# Fitting a minibinder to an actinomycete N-acetyltransferase

The binder covers a patch of helices and proline-rich loops on an N-acetyltransferase from Actinomycetes, where charged side chains lie among small nonpolar ones. It is 65 residues long and meets this surface with two helices.

Target sequence: MVEVRRAVVDDAAELVRLRGLMLRAMGIGEPGVDDWQPVALRSLRDRLAEPDGSLAAFVVDQPAGPGDRPVDPADAPAGPPRLAACVVGVVERRLGTPDNPSGEIGYVFNVSTDPGYRRRGYSRALMAALLGWYRERGIVVVDLVATADGEPLYRSMGFEASALPLMHLTLAADPAGVRS

Starting binder: GRRERYIRWLRRMIREYEEELREAQEKARRGENDKETRWAIFDYKFFVKVYREMLEEAEEEERRQ

Predicted structure:
């Protein structure tokens, strides 16, 4: 049985760490060149702290080591342990359609497992918890962009490939000093 | 109390991240400095810094009480 819990603000640094592992496995970024982590951490802390917010994360804690002693309740740390895996989802608000009048759409991202903890059913358990959260909010449409490795899992959970391709454009940013 | 347990948690996280950093740095020193090792060094330096800043803030707040 996989123990899944809802992430709290104090999980934010570990969530950013797991996101970095996922992005790098996809070939995104270079060591020592990318400084996205401070911005992402601040944003994630703010988003996780929002009451009834539009972002949720679900996590699996790293298990205690074979030689670890049981934690004395009086000495228990106040914050969470290191993470083995996570999933993050948001609710986006778009214009409604006949089939989805509110226009609210769930978008799942950051399905990430620490390499030392792979092949333990974590991604399935995390997705199930996040989909449960979407159902509780009345969300009926959930999207994601699947890697080849993740696609079989998502199909087994009822996701279907979109009939229309995702189109991507990167716009040139205005010079930063001009906008100040 | 709760603040003391929070400070202990921060110190534990710092120790865990520092251990990971030392292990990666030792790999690099031995010549096992592949891209994964360089990422580990970069990441754990960042997270050590994050947790040390949080610890410094928490200890300062405790001294003000």
């Amino acid at each position: 049985m996989v123990e899944v819990r809802r992430a709290v603000v104090d999980d934010a640094a570990e969530l950013v760490r797991l996101r970095g592992l996922m992005l790098r496995a996809m070939g995104i970024g270079e060591p020592g060149v990318d400084d996205w982590q401070p911005v992402a951490l601040r944003s994630l802390r703010d988003r996780l702290a929002e009451p009834d917010g539009s972002l949720a994360a679900f996590v699996v804690d790293q298990p205690a080591g074979p030689g670890d002693r049981p934690v004395d309740p009086a000495d228990a740390p106040a914050g969470p342990p290191r993470l083995a895996a996570c999933v993050v989802g948001v609710v986006e608000r778009r214009l409604g359609t006949p089939d989805n009048p509110s226009g609210e759409i769930g978008y799942v991202f950051n399905v990430s497992t620490d390499p030392g903890y792979r092949r333990r059913g974590y991604s399935r358990a995390l997705m199930a918890a996040l989909l449960g959260w979407y159902r509780e909010r009345g969300i009926v449409v959930v999207d994601l962009v699947a890697t080849a490795d993740g696609e079989p899992l998502y199909r087994s959970m009822g996701f279907e490939a979109s009939a229309l391709p995702l189109m991507h454009l990167t716009l040139a940013a205005d010079p930063a000093g001009v906008r100040s | 109390g709760r603040r003391e347990r929070y400070i202990r948690w921060l110190r534990r996280m710092i120790r865990e991240y520092e251990e990971e950093l030392r292990e990666a740095q030792e790999k690099a020193r031995r010549g096992e400095n592949d891209k994964e090792t360089r990422w580990a060094i970069f990441d754990y330096k960042f997270f050590v810094k994050v947790y040390r800043e949080m610890l410094e803030e928490a200890e300062e707040e405790e001294r003000r009480q």

All structures and outcomes here are computed, and none has been confirmed by experiment. Each round makes replacements in the parent sequence, the best binder so far.

## Round 1: R8->N, W39->I, F47->W

Binder R8 grazes target A74 and D75. On helix 2, W39 covers target R24, G29, E30 and P31, while F47 rests on A13, V16 and R17. With these replacements, the binder is predicted to bind far less tightly.

I39 keeps only R24, and binder K35 and R38 lose hold of the neighboring loop. That may outweigh W47's added contact with target Q37, though the replacements cannot be separated.

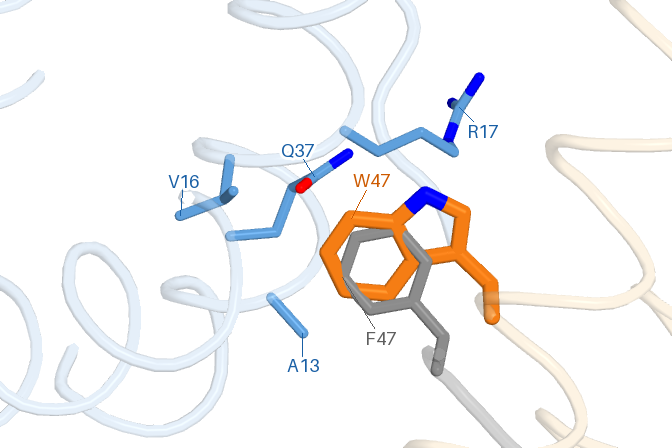
F47->W beside target A13, V16, R17 and Q37, with the old side chain gray, the new one orange and target residues blue. Only one of the repeated predictions is pictured each time, with dashes for its possible hydrogen bonds; a bond that most other predictions lack is treated as absent in the text.

## Round 2: M13->Y

M13, on helix 1, lies against target R82. Swap in tyrosine and the predicted result is a far weaker binder. Y13 cannot be placed reliably, so contacts offer no explanation.

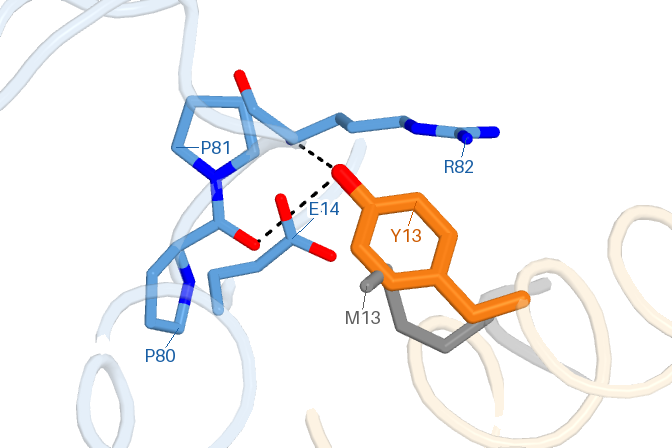
M13->Y near target E14, P80, P81 and R82.

## Round 3: R5->F, M13->Y, F47->V

Binder R5 skims the target loop around A76, M13 meets R82, and F47 covers A13, V16 and R17. Carrying these replacements, the modelled complex is far less stable.

F5 finds target D75 and Y13 hydrogen-bonds to R82's backbone, but V47 retains only R17. Lost packing may compound the harm M13->Y does alone.

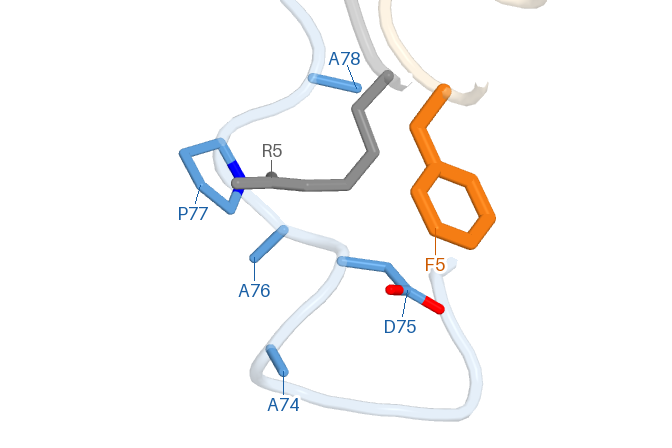
R5->F along target A74 to A78.

## Round 4: Y6->R

Y6, on helix 1, only brushes target D10 and A78. With arginine in place, predicted binding is stronger. R6 forms a salt bridge with D10, probably supplying a charge partner that neutral tyrosine could not. This becomes the parent sequence.

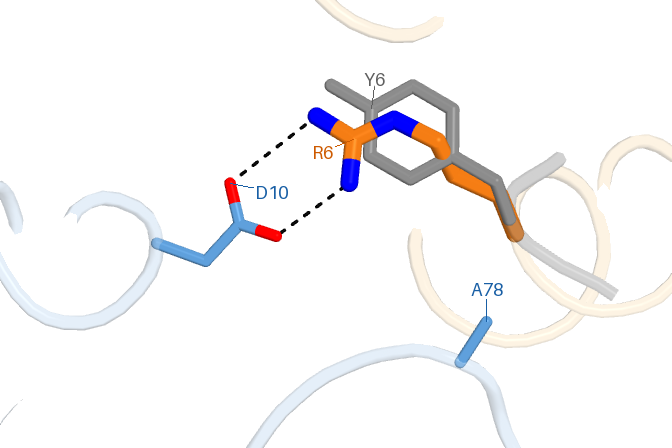
Y6->R beside target D10 and A78.

## Round 5: R38->F, F47->Y, M54->N

Binder R38 touches target P31, F47 sits on A13, V16 and R17, and M54 grazes D10 and R45. With these replacements, the binder is expected to hold far less tightly.

F38 keeps P31 and N54 has no lasting contact. Y47 hydrogen-bonds to R17's backbone but loses V16, so a hydroxyl may suit this nonpolar spot poorly.

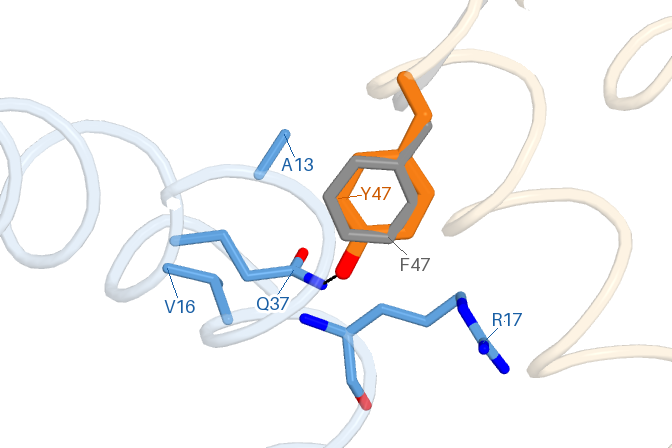
F47->Y with target A13, V16, R17 and Q37.

## Round 6: R12->K, E20->D

On helix 1, R12 leans on target P77 and E20 forms a salt bridge with R82. Swap in the shorter pair and the binder ends up stronger in the prediction, so both carry forward.

D20 keeps the bridge, K12 lightly touches target D68 and P77, and binder Y17 gains a hydrogen bond to target R17. Smaller side chains with the same charges may help the helix settle.

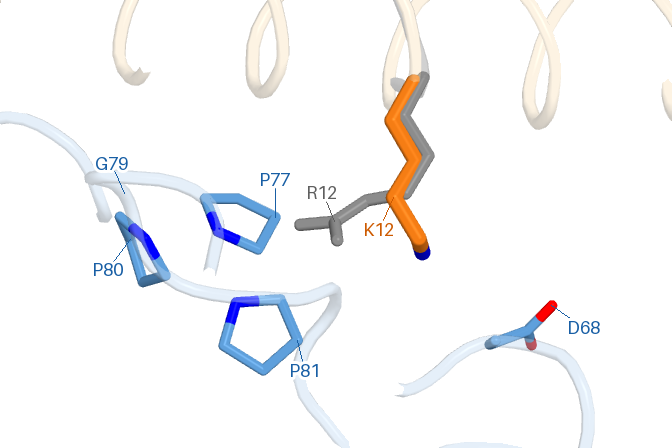
R12->K near target D68, P77 and G79 to P81.

## Round 7: E16->S, W39->F, Y44->S

Binder E16 rests against target R82, W39 covers R24 and G29 to P31, and Y44 currently has no steady partner. Carrying all three replacements, the computed complex is more stable, giving a new parent sequence.

S16 hydrogen-bonds to R82, and F39 keeps tryptophan's contacts with a smaller ring. Either could contribute, although binder Y17 loses its hydrogen bond to target R17.

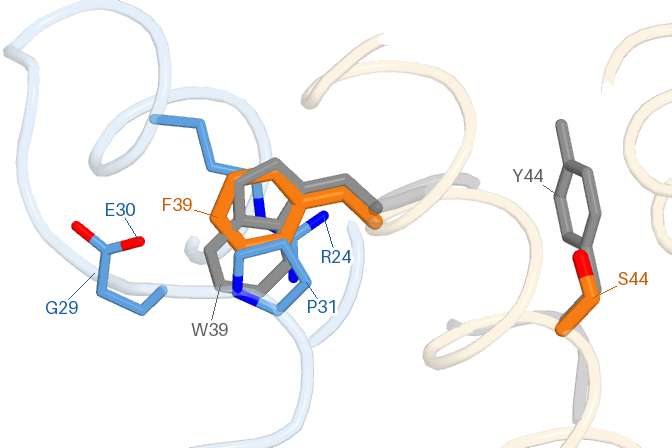
W39->F and Y44->S, with target R24 and G29 to P31.

## Round 8: K35->I

Binder K35 forms a salt bridge with target E30 and touches P31. With isoleucine in place, predicted binding is about the same, and the parent sequence stays. I35 keeps only P31, suggesting the bridge adds little.

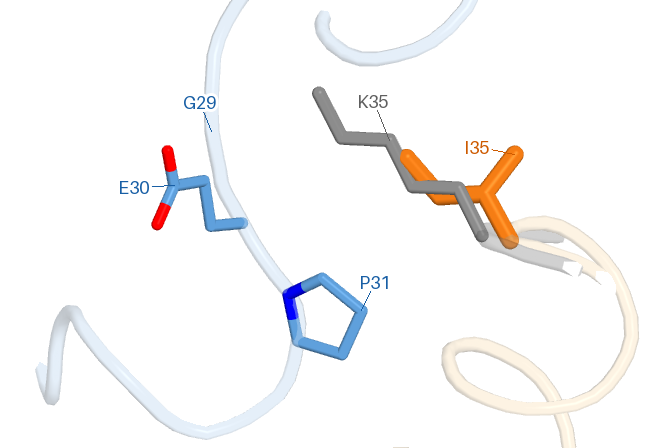
K35->I beside target G29, E30 and P31.

## Round 9: D34->N

D34, in the binder's connecting loop, makes no regular target contact. With asparagine, the binder is predicted to bind about as tightly. N34 also stays clear of the target, which probably explains the tie, and D34 remains.

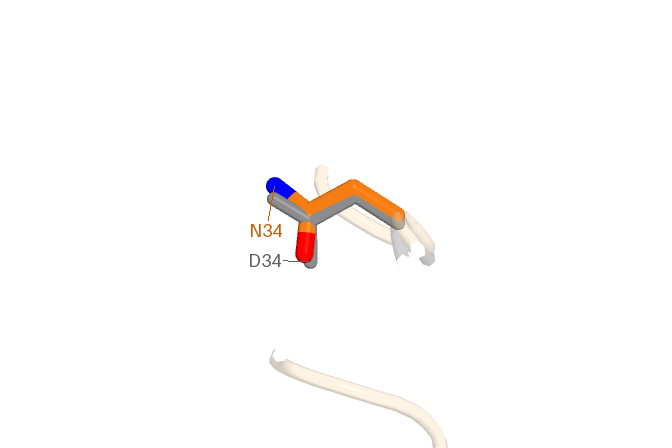
D34->N, with no target residue close enough to draw.

## Round 10: R6->H, K35->L, F39->L

Binder R6 and K35 pair with target D10 and E30, while F39 spans R24 and G29 to P31. Swap in these three and the prediction is a weaker binder.

Both salt bridges disappear, and L39 loses G29 and E30. Since K35's bridge seemed dispensable in round 8, positions 6 and 39 are likelier causes.

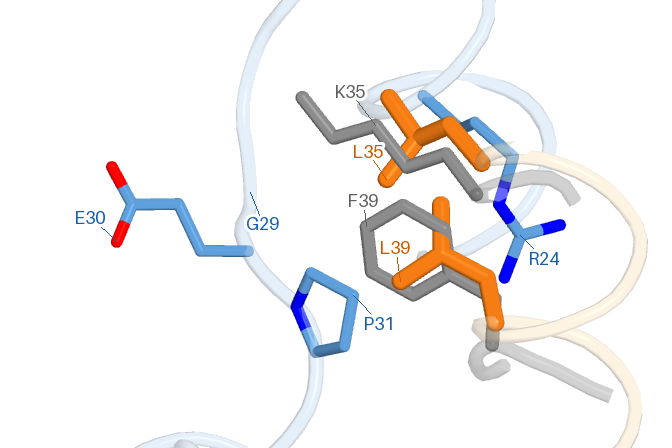
F39->L and K35->L against target R24 and G29 to P31.

## Round 11: D20->Q, K35->V, F39->T

Binder D20 pairs with target R82, K35 pairs with E30, and F39 covers R24 and the adjoining loop. Carrying these replacements, the modelled complex is less stable.

Q20 offers R82 a neutral hydrogen bond, V35 keeps only P31, and T39 reaches only R24. Losing the charge at 20, the ring at 39, or both could explain it.

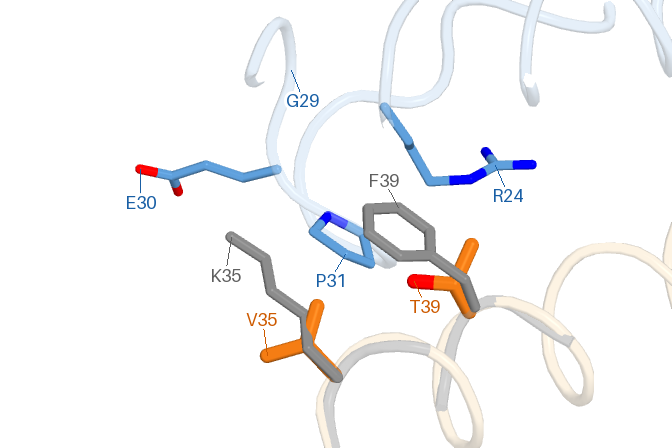
F39->T and K35->V against target R24 and G29 to P31.

## Round 12: S16->F, R30->A, F39->W

Binder S16 hydrogen-bonds to target R82, and F39 lies across R24 and G29 to P31. Binder R30 has no steady contact. With the replacements in place, computed binding is weaker.

W39 keeps the same partners and A30 finds none, while F16 touches R82 without a hydrogen bond. This fits round 7 but again leaves positions 16 and 39 entangled.

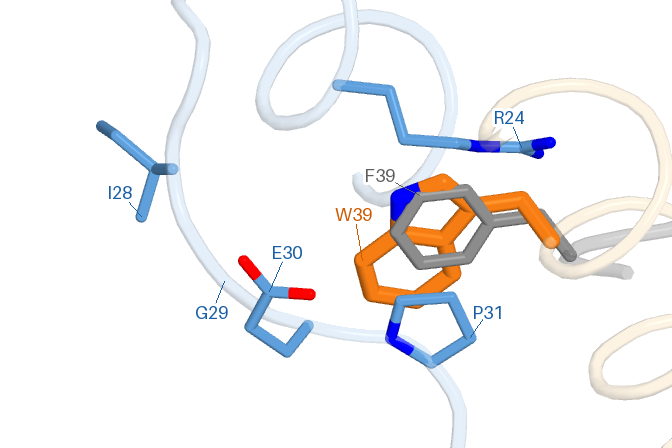
F39->W with target R24 and I28 to P31.

## Round 13: R5->W, R6->Y, R8->H

In this parent sequence, R5 hydrogen-bonds to target A76's backbone, while R6 and R8 form salt bridges with D10 and D75. With all three replaced, the binder is predicted to bind far less tightly.

W5 rests on D75, Y6 grazes D10, and H8 has no steady partner. Removing so much positive charge probably suits this acidic region badly.

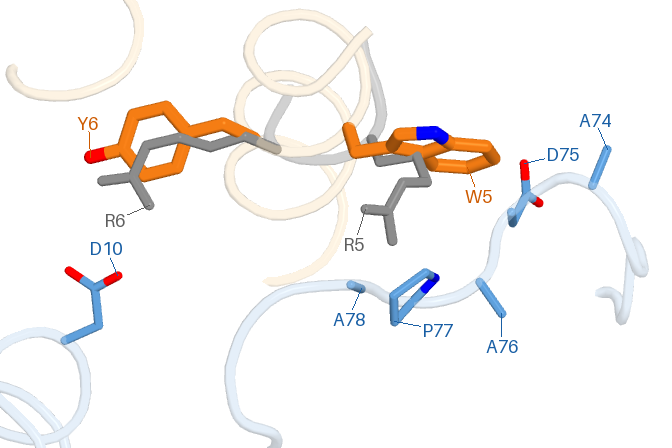
R5->W and R6->Y near target D10 and A74 to A78.

## Round 14: F46->W

F46, on helix 2, contacts target Q37 and P38. Swap in tryptophan and the binder is expected to bind much like the parent sequence, which stays. W46 also reaches target V16 and L41, so there seems to be room here but little reward for filling it.

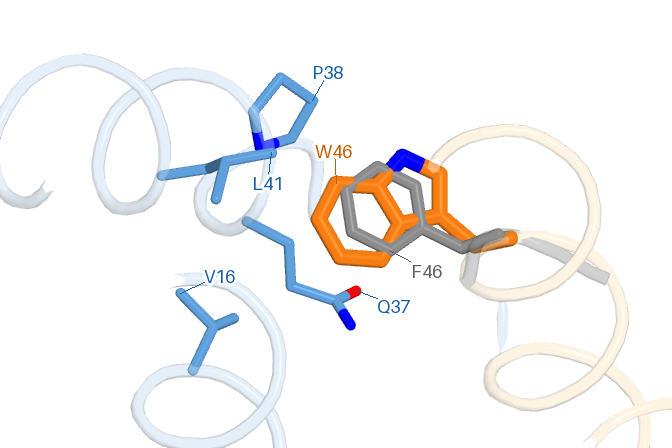
F46->W among target V16, Q37, P38 and L41.

## Round 15: W9->L, F46->H

Binder W9 nestles against target D10, P77, G79 and P80, hydrogen-bonding to P80's backbone. F46 meets Q37 and P38. Carrying both replacements, the predicted complex is far less stable.

H46 keeps its partners, but L9 loses D10, P77 and the hydrogen bond. Tryptophan's broad ring and NH donor look like the larger loss, though neither replacement is tested alone.

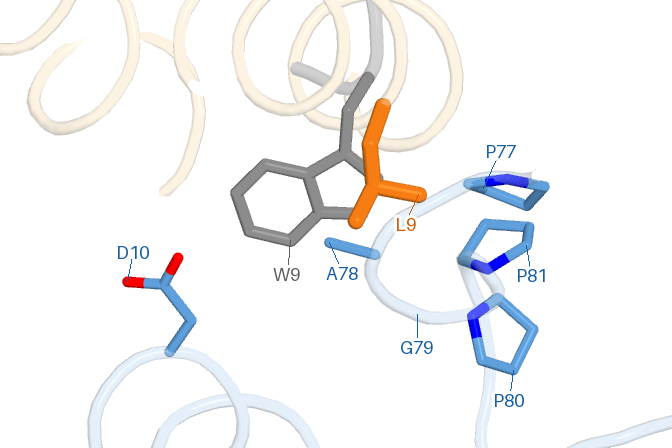
W9->L beside target D10 and P77 to P81.

## Round 16: R2->L, R8->I, F42->L

Binder R2 skims target A78, R8 pairs with D75, and F42 lies on G32. With these replacements in place, modelled binding is about the same, and none is kept.

L2 still skims A78, I8 touches target D75 and P77, and L42 shifts to P31. New packing may offset the loss of R8's salt bridge and another between binder K12 and target D68.

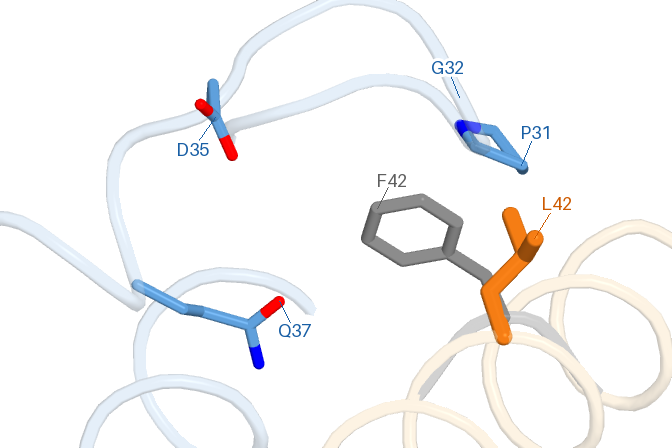
F42->L near target P31, G32, D35 and Q37.

## Round 17: R6->E, D20->I, R38->Q

Binder R6 and D20 bridge to target D10 and R82, and R38 rests on P31. With these replacements, the binder is predicted to hold far less tightly.

Q38 keeps P31, but E6 puts negative charge beside D10 and I20 scarcely reaches R82. Repulsion and the lost bridges are likely causes.

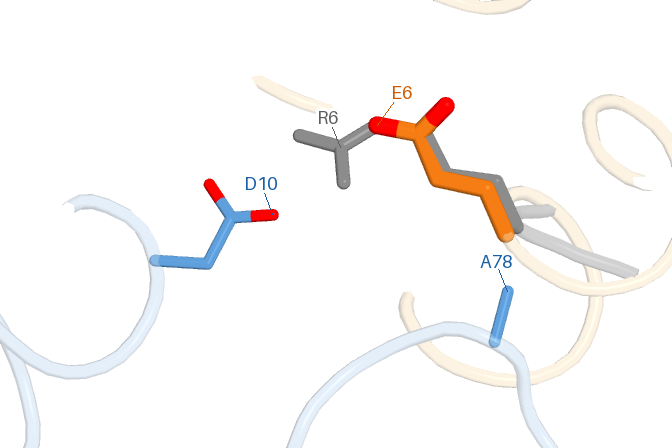
R6->E beside target D10 and A78.

## What this target wants

The best design comes from round 7 and carries Y6->R, R12->K, E16->S, E20->D, W39->F and Y44->S. Its interface is confidently modelled, and its predicted binding is far stronger than the starting binder's.

Final binder: GRRERRIRWLRKMIRSYEEDLREAQEKARRGENDKETRFAIFDSKFFVKVYREMLEEAEEEERRQ

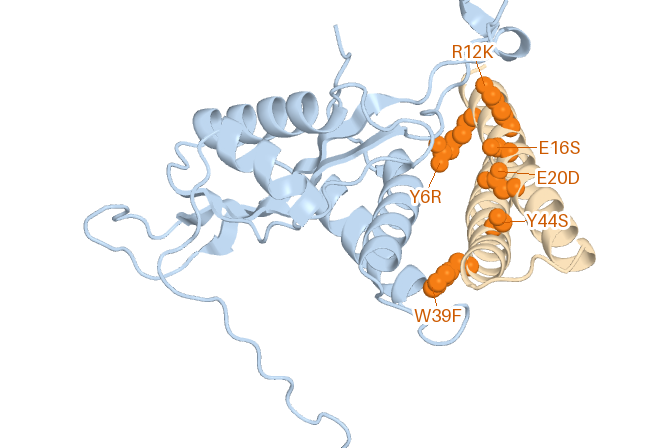
The final complex, with the target pale blue, the binder pale orange and changed side chains as orange spheres.

On helix 1, the predictions favor complementary charges, most clearly arginine at 6 facing target D10. Grouped replacements also support serine at 16 and aspartate at 20 around target R82, and tryptophan at 9 against the loop containing P80.

On helix 2, they favor phenylalanine at 39, over target R24 and G29 to P31, and at 47, over A13, V16 and R17, though neither position is changed alone. Positions 34, 35 and 46 each tolerate a single replacement without gain.

The predictions argue against tyrosine at 13, an acid at 6, small nonaromatic side chains at 39, and removing the arginines at 5, 6 and 8 together.